Scientist: The target is a CARD domain-containing protein from Hyloidea, possibly a single domain of it: MADKLEDIRPELVKCCSEALILELLDDLRRQKILSKLEVESITQASTLRAEKCRQLINTVIGKGNYSCNVLLQKIREKDPALSENLGLTV

The starting binder is this nanobody: QVQLQESGGGLVQAGGSLRLSCAASGRTSSISMMGWFRKAPGKEREFVAAIRLSDSITYYADSVKGRFAFSRDNAKNTVYLQMNSLKPEDTAVYYCVALVRYPNYGGNIVDEEYWGQGTQVTVSS

Backbone model:
Amino acid sequence: MADKLEDIRPELVKCCSEALILELLDDLRRQKILSKLEVESITQASTLRAEKCRQLINTVIGKGNYSCNVLLQKIREKDPALSENLGLTV
Amino acid sequence: QVQLQESGGGLVQAGGSLRLSCAASGRTSSISMMGWFRKAPGKEREFVAAIRLSDSITYYADSVKGRFAFSRDNAKNTVYLQMNSLKPEDTAVYYCVALVRYPNYGGNIVDEEYWGQGTQVTVSS
């Protein structure tokens, strides 16, 4: 699943909205996949939506396949249209 | 377990500089990220800076960009925060934070935060 997340990263960075990024960060924090330090590093260090998305994806890839699966599942739940465009419908 | 010891705080005039250190001990090979938060009286604790240890990428809050610089000594598991052009608004207790990787009981990777005791920085006008 890290391979899948790496494959879709360019399009996800292009298309993932600021609102979706913040929702994903909140959910991943709630599930303890991301720490407070990581969430703050992603949100506070750049105002650029694309950079926040890149850092979110890179951080989750570094945590292994379970965390990648959770991120992919949350994207499918929160943005079905984006998920269809990315090939995440299964 | 990881233990964090901050040092380098103190009293300094506005416009001055201080260098904070945070030395990590214990299971330091599992540290993936280190950073600094600060707490001023009457305010909530806020993010200051962080460094990801795998590639040394640094992150800074907007309020400190250009004035604070993060660095590390890989051999000593120590990170430094160089604080320049200090302002009275920078007065706070500064806490070092380390992110430590553990396998969880399901065999997956879990990261836990460890916090230092804090070091006081006071900037007088």
């Amino acid at each position: 699943m890290a391979d899948k997340l790496e494959d879709i990263r360019p399009e996800l960075v292009k298309c993932c909205s600021e609102a979706l990024i913040l929702e994903l960060l909140d959910d991943l924090r709630r599930q303890k996949i991301l720490s407070k330090l990581e969430v703050e590093s992603i949100t506070q260090a750049s105002t650029l939506r694309a950079e926040k998305c890149r850092q979110l994806i890179n951080t989750v890839i570094g945590k292994g396949n379970y965390s990648c699966n959770v991120l992919l599942q949350k994207i499918r739940e929160k943005d079905p249209a984006l998920s269809e465009n990315l090939g995440l419908t299964v | 377990q990881v233990q964090l010891q901050e040092s380098g705080g103190g009293l300094v005039q506005a416009g001055g500089s201080l260098r904070l250190s945070c030395a990590a001990s214990g299971r330091t090979s599992s540290i993936s990220m280190m950073g600094w938060f600060r707490k001023a009286p009457g305010k909530e604790r806020e993010f200051v800076a962080a460094i990801r240890l795998s590639d040394s990428i640094t992150y800074y809050a907007d309020s400190v960009k250009g004035r604070f610089a993060f660095s590390r000594d890989n051999a000593k598991n120590t990170v430094y925060l160089q604080m320049n052009s200090l302002k009275p608004e920078d007065t706070a207790v500064y806490y070092c934070v380390a992110l430590v990787r553990y396998p969880n009981y399901g065999g997956n990777i879990v990261d836990e935060e460890y916090w230092g005791q804090g070091t006081q920085v006071t900037v007088s006008s």

How does it sit?

Colleague: All structures and binding effects here are computed, not measured. Numbering runs sequentially along each chain, without an antibody scheme. The binder's Met33 and framework Phe37 and Phe47 gather around target Leu37. CDR2 reaches target Gln55, while CDR3 spans from Ser35 to Lys63 and Tyr66 on the target.

Scientist: What does Asp111→Glu in CDR3 do?

Colleague: Predicted binding is improved, making this the running best. Aspartate pairs with target Lys63 but lies near the negative Glu38. The longer glutamate instead forms a salt bridge with target Arg29 and rests against Ser35. The binder shifts, and its Arg52 now pairs with target Glu38, so better charge matching may explain the gain.

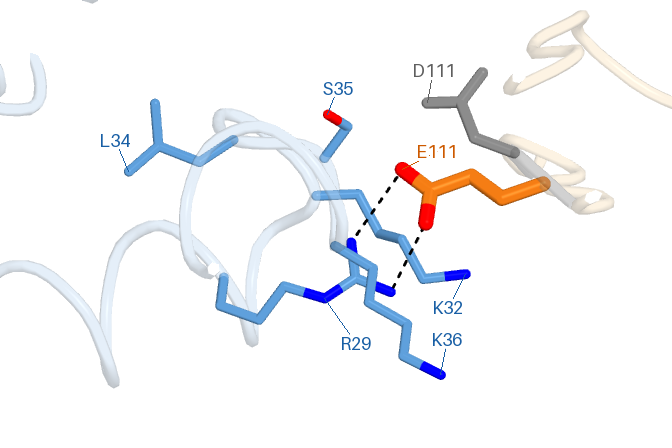
Asp111→Glu near target Arg29 and Ser35, with the old binder overlaid on the new pose, the old side chain gray, the new orange and target residues blue. The close-ups each come from a single predicted structure, whose polar contacts are dashed; the discussion ignores those that don't recur across predictions.

Scientist: And Thr58→Val in CDR2?

Colleague: It underperforms in silico. Threonine only grazes target Gln55, and valine, lacking the hydroxyl, makes no lasting contact. So small a difference hardly explains the result.

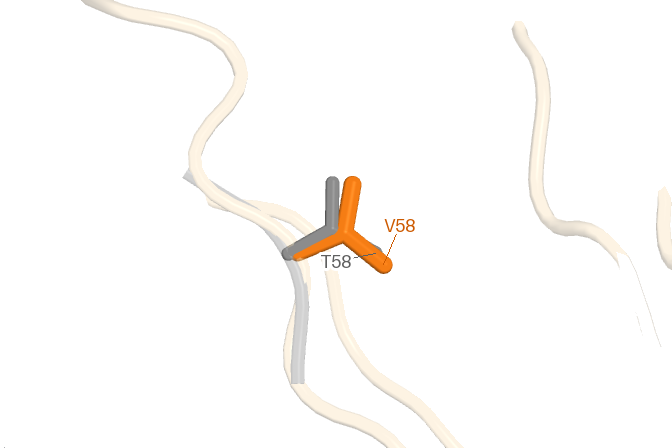
Thr58→Val, with no target residue near enough to draw.

Scientist: What about Tyr59→Leu in CDR2 together with Glu111→Lys?

Colleague: Predicted affinity decreases sharply, and no reliable binding arrangement emerges. Tyrosine lies against target Ser41 and Gln55 and hydrogen-bonds to Thr59, a bond leucine's side chain cannot make. Lysine would bring positive charge toward target Arg29. Either substitution could be responsible.

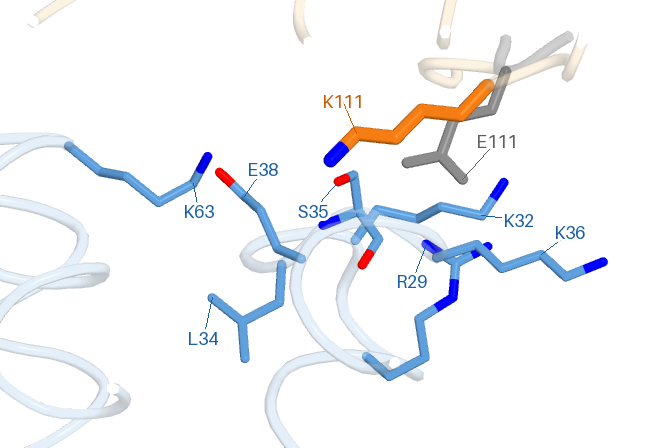
Glu111→Lys overlaid on the earlier pose, near target Arg29, Ser35 and Glu38.

Scientist: How does Ile57→Asn in CDR2 fare?

Colleague: It is computed to be strongly unfavorable. Isoleucine sits against target Asn58, whereas asparagine only brushes Gln55, Asn58 and Thr59. Although this helix face is polar, it seems to reward nonpolar packing.

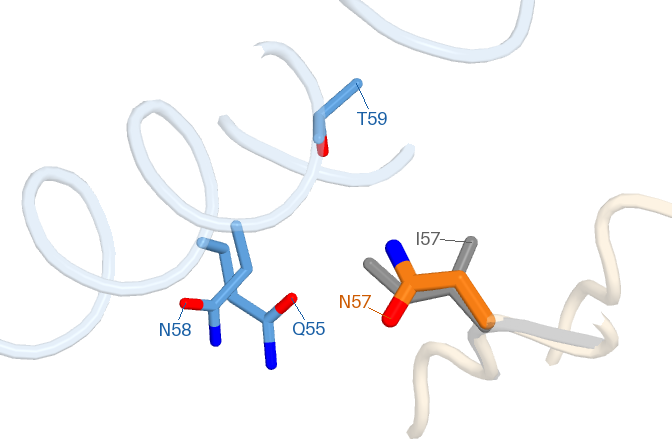
Ile57→Asn beside target Gln55, Asn58 and Thr59.

Scientist: And Arg101→Gln in CDR3?

Colleague: That is expected to hurt. Arginine hydrogen-bonds to the backbone of target Lys32, despite the positive Arg29 and Lys63 nearby. Glutamine merely skims target Ser35, and binder Ile109 loses its packing against Lys32. Those contacts apparently outweigh the repulsion.

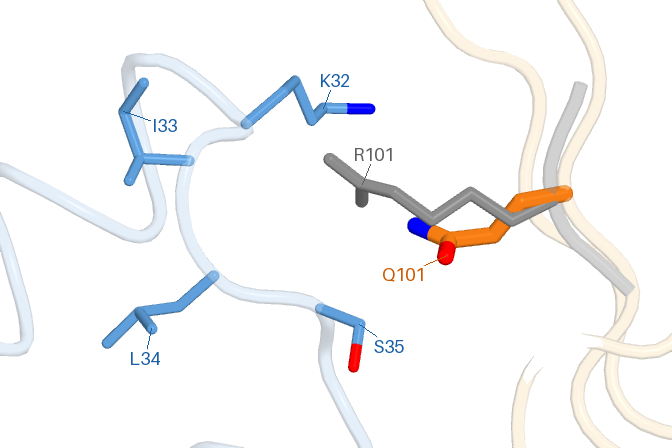
Arg101→Gln near target Lys32 and Ser35.

Scientist: What happens with Ile57→Arg?

Colleague: Predicted binding is reduced. Arginine keeps the contact with target Asn58 and adds a hydrogen bond to Gln55, but binder Tyr59 stops resting on that glutamine. The new bond may come at its neighbor's expense.

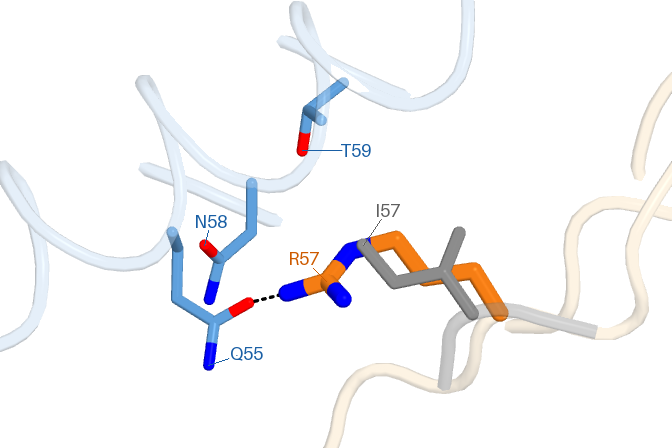
Ile57→Arg beside target Gln55, Asn58 and Thr59.

Scientist: What about Tyr59→Gln alone?

Colleague: The design underperforms badly in silico and cannot be placed on the target with confidence. Glutamine can form hydrogen bonds, but probably cannot replace the broad ring lying against target Ser41 and Gln55 while also reaching Thr59.

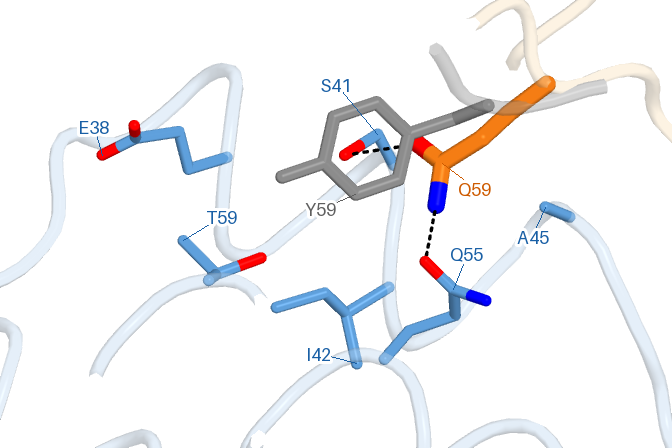
Tyr59→Gln with target Ser41, Gln55 and Thr59.

Scientist: And Met33→Phe in CDR1?

Colleague: Predicted affinity decreases greatly. Both side chains touch target Leu37 and Glu38, so the contacts do not explain it. A rigid ring may fit less well than flexible methionine.

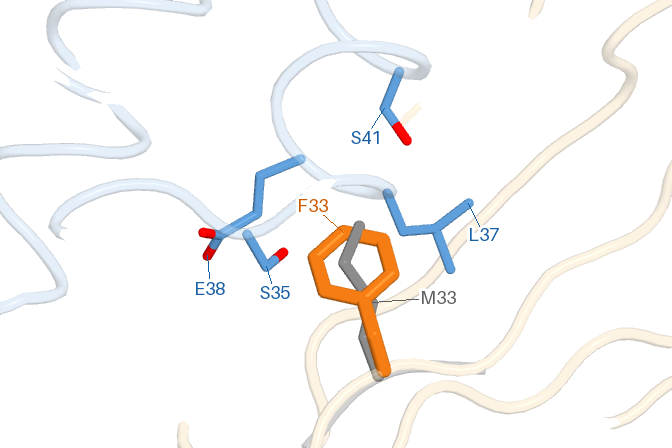
Met33→Phe beside target Leu37 and Glu38.

Scientist: Suppose Met34→Phe in CDR1 comes with Ile109→Val in CDR3?

Colleague: Predicted binding is much reduced. Phenylalanine just reaches target Leu37, where methionine has no stable contact. Isoleucine packs against target Lys32 and makes a backbone hydrogen bond to it, while valine meets Lys63 instead. The binder moves, breaking its Arg52 salt bridge with target Glu38. Neither substitution can be blamed alone.

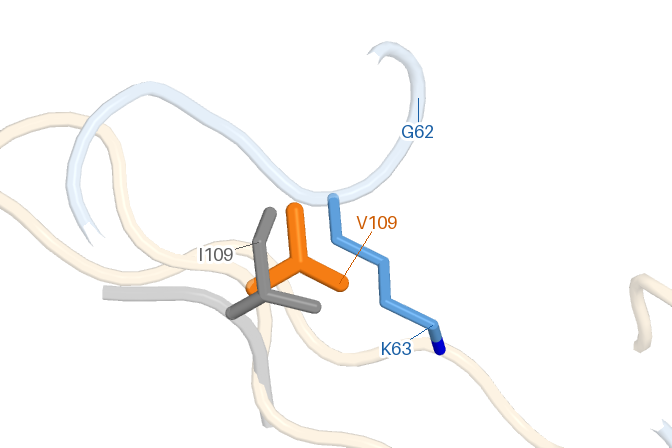
Ile109→Val near target Gly62 and Lys63, with the old binder overlaid on the new pose.

Scientist: What about Met34→Tyr with Ile57→Leu?

Colleague: This design outperforms the running best in silico, and both substitutions carry forward. Tyrosine adds a faint touch on target Leu37, and leucine extends the packing from target Asn58 to Thr59. Leucine's different branching may suit that helix, though the two effects cannot be separated.

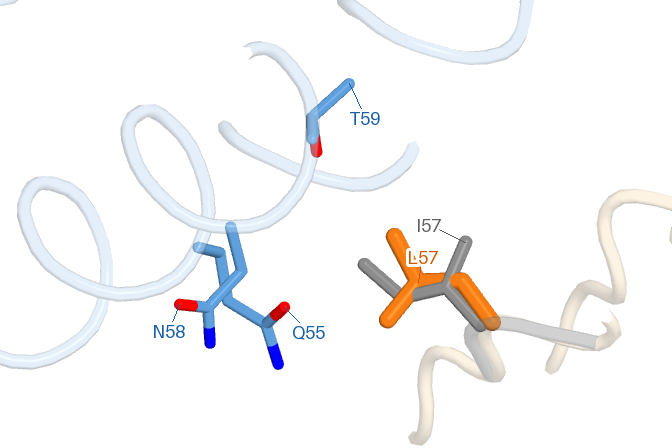
Ile57→Leu beside target Gln55, Asn58 and Thr59.

Scientist: How does Arg52→Gly in CDR2 do?

Colleague: It is computed to be unfavorable. Glycine gives up the salt bridge to target Glu38, the packing against Thr59 and a hydrogen bond to that threonine's backbone. Escaping the like charge of target Lys63 seems insufficient compensation.

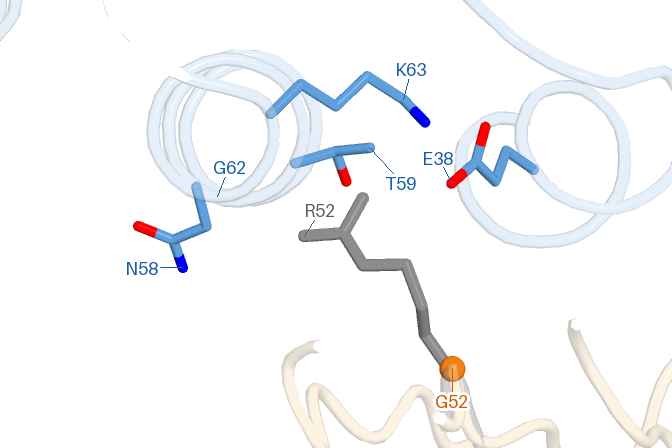
Arg52→Gly near target Glu38, Thr59 and Lys63.

Scientist: And Ile109→Gly?

Colleague: Predicted affinity decreases steeply. Both the packing and the backbone hydrogen bond with target Lys32 disappear. Glycine's flexibility may also loosen CDR3.

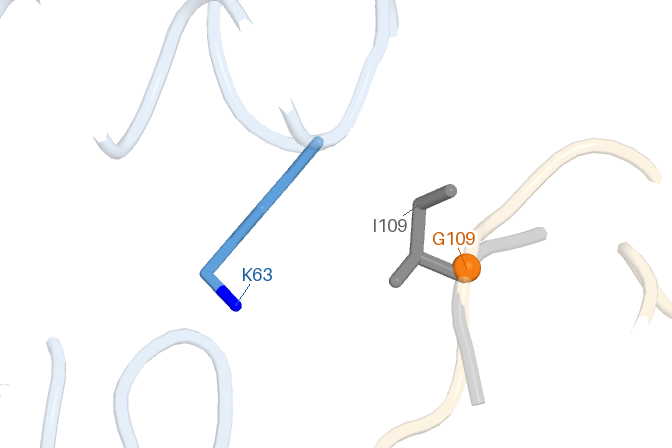
Ile109→Gly near target Lys63, with the old binder overlaid on the new pose.

Scientist: What does Ala50→Pro in CDR2 do?

Colleague: It is expected to hurt considerably. A light touch on target Ser41 vanishes and, despite new contacts elsewhere, binder Tyr59 loses its hydrogen bond to target Thr59. Proline, which lacks a backbone hydrogen-bond donor, may distort the strand supporting CDR2.

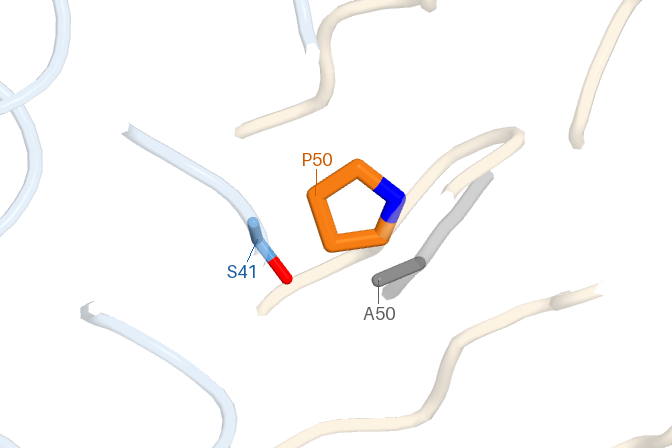
Ala50→Pro beside target Ser41.

Scientist: And Leu57→Tyr with Glu111→Leu?

Colleague: Together they are computed to be highly unfavorable. Tyrosine trades target Asn58 and Thr59 for contact with Gln55 and a hydrogen bond to Glu51. Leucine lies against target Leu34 and Ser35, losing glutamate's links to Arg29 and the Lys36 backbone. The pose changes, separating binder Arg52 from target Glu38. Lost charge pairing plausibly contributes, but each substitution's share is unknown.

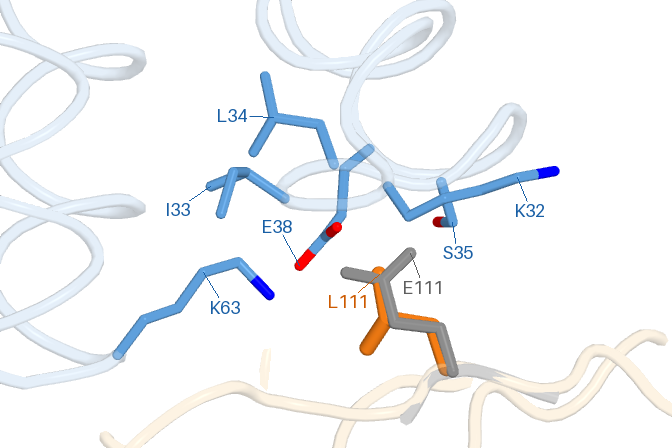
Glu111→Leu near target Leu34 and Ser35, with the old binder overlaid on the new pose.

Scientist: What about Met33→Leu?

Colleague: Predicted binding is reduced, although leucine also touches target Leu37 and Glu38. Again the contacts offer no explanation, but methionine's slender, unbranched shape may matter.

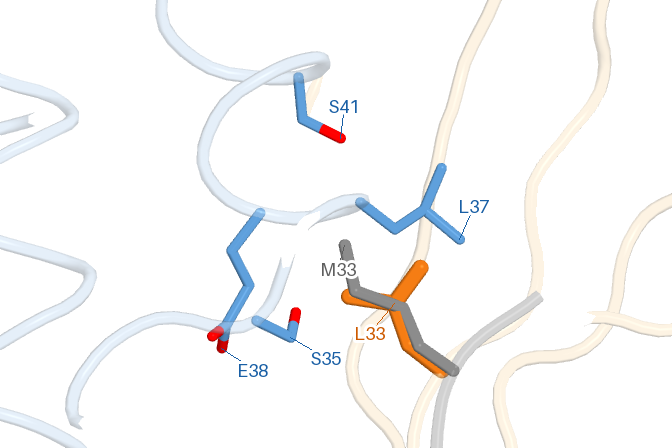
Met33→Leu beside target Leu37 and Glu38.

Scientist: How about Ser29→Phe in CDR1 with Leu57→Asn?

Colleague: The pair underperforms in silico by a wide margin. Neither residue at binder position 29 engages the target, and asparagine loses leucine's hold on target Asn58 and Thr59. The binder shifts, and its Met33 and Arg52 lose target Glu38. This fits the earlier asparagine result, without excluding an effect of phenylalanine.

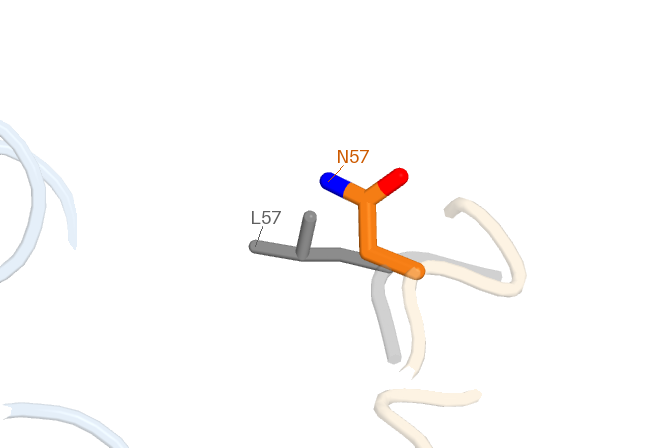
Leu57→Asn, with the old binder overlaid on the new pose and no target residue near enough to draw.

Scientist: And Leu99→Glu in CDR3?

Colleague: Predicted affinity increases, and the substitution is kept. Glutamate preserves leucine's packing against target Leu37 and adds hydrogen bonds to Ser35 and the Leu37 backbone. These lie at the start of a helix, where exposed backbone amides probably welcome a carboxylate. Binder Arg52 also gains contact with target Gly62, and binder Arg101 with target Ser35.

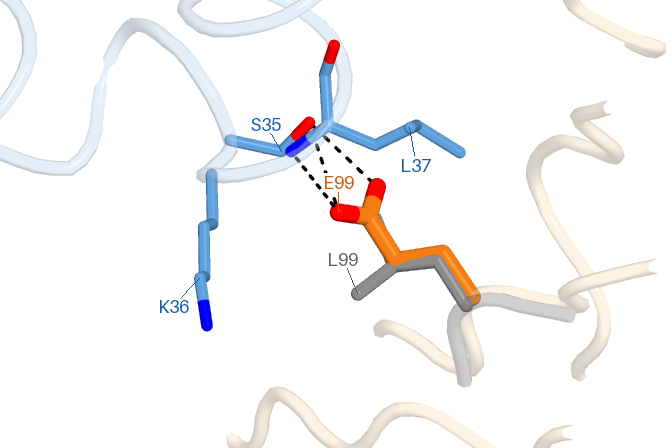
Leu99→Glu beside target Ser35, Lys36 and Leu37.

Scientist: Which design is best overall?

Colleague: The one combining Met34→Tyr, Ile57→Leu, Leu99→Glu and Asp111→Glu. Its predicted binding is greatly improved over the start, and its interface is modelled with confidence: QVQLQESGGGLVQAGGSLRLSCAASGRTSSISMYGWFRKAPGKEREFVAAIRLSDSLTYYADSVKGRFAFSRDNAKNTVYLQMNSLKPEDTAVYYCVAEVRYPNYGGNIVEEEYWGQGTQVTVSS

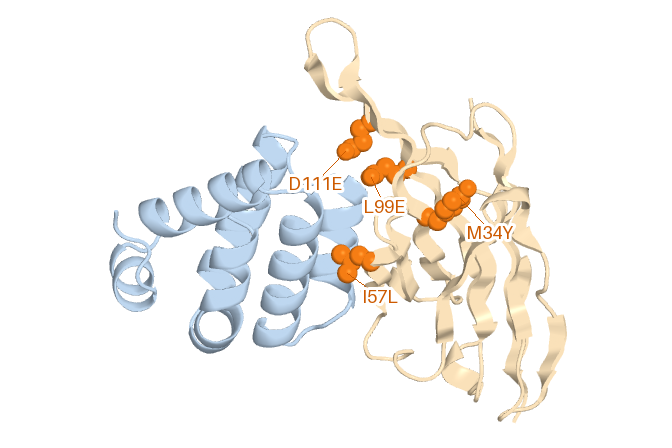
The final complex, with the target pale blue, the binder pale orange and the substituted side chains as orange spheres.

Scientist: So what does this target want from a binder?

Colleague: The predictions favor nonpolar packing around target Leu37, supplied by binder Met33, Phe37 and Val97, with Phe47 farther along that helix. Around this patch they favor well-placed charges: binder Glu99 at the helix start, Glu111 facing target Arg29, Arg52 facing target Glu38, and Arg101 reaching the target's Lys32 backbone. Against the target's Gln55 to Thr59 stretch, they favor tyrosine at binder position 59 and an aliphatic side chain at 57.

They argue against asparagine or arginine at binder position 57, glutamine at 59 or 101, phenylalanine or leucine at 33, valine at 58, glycine at 52 or 109, and proline at 50. An added hydrogen bond looks most likely to improve predicted binding when the surrounding packing survives.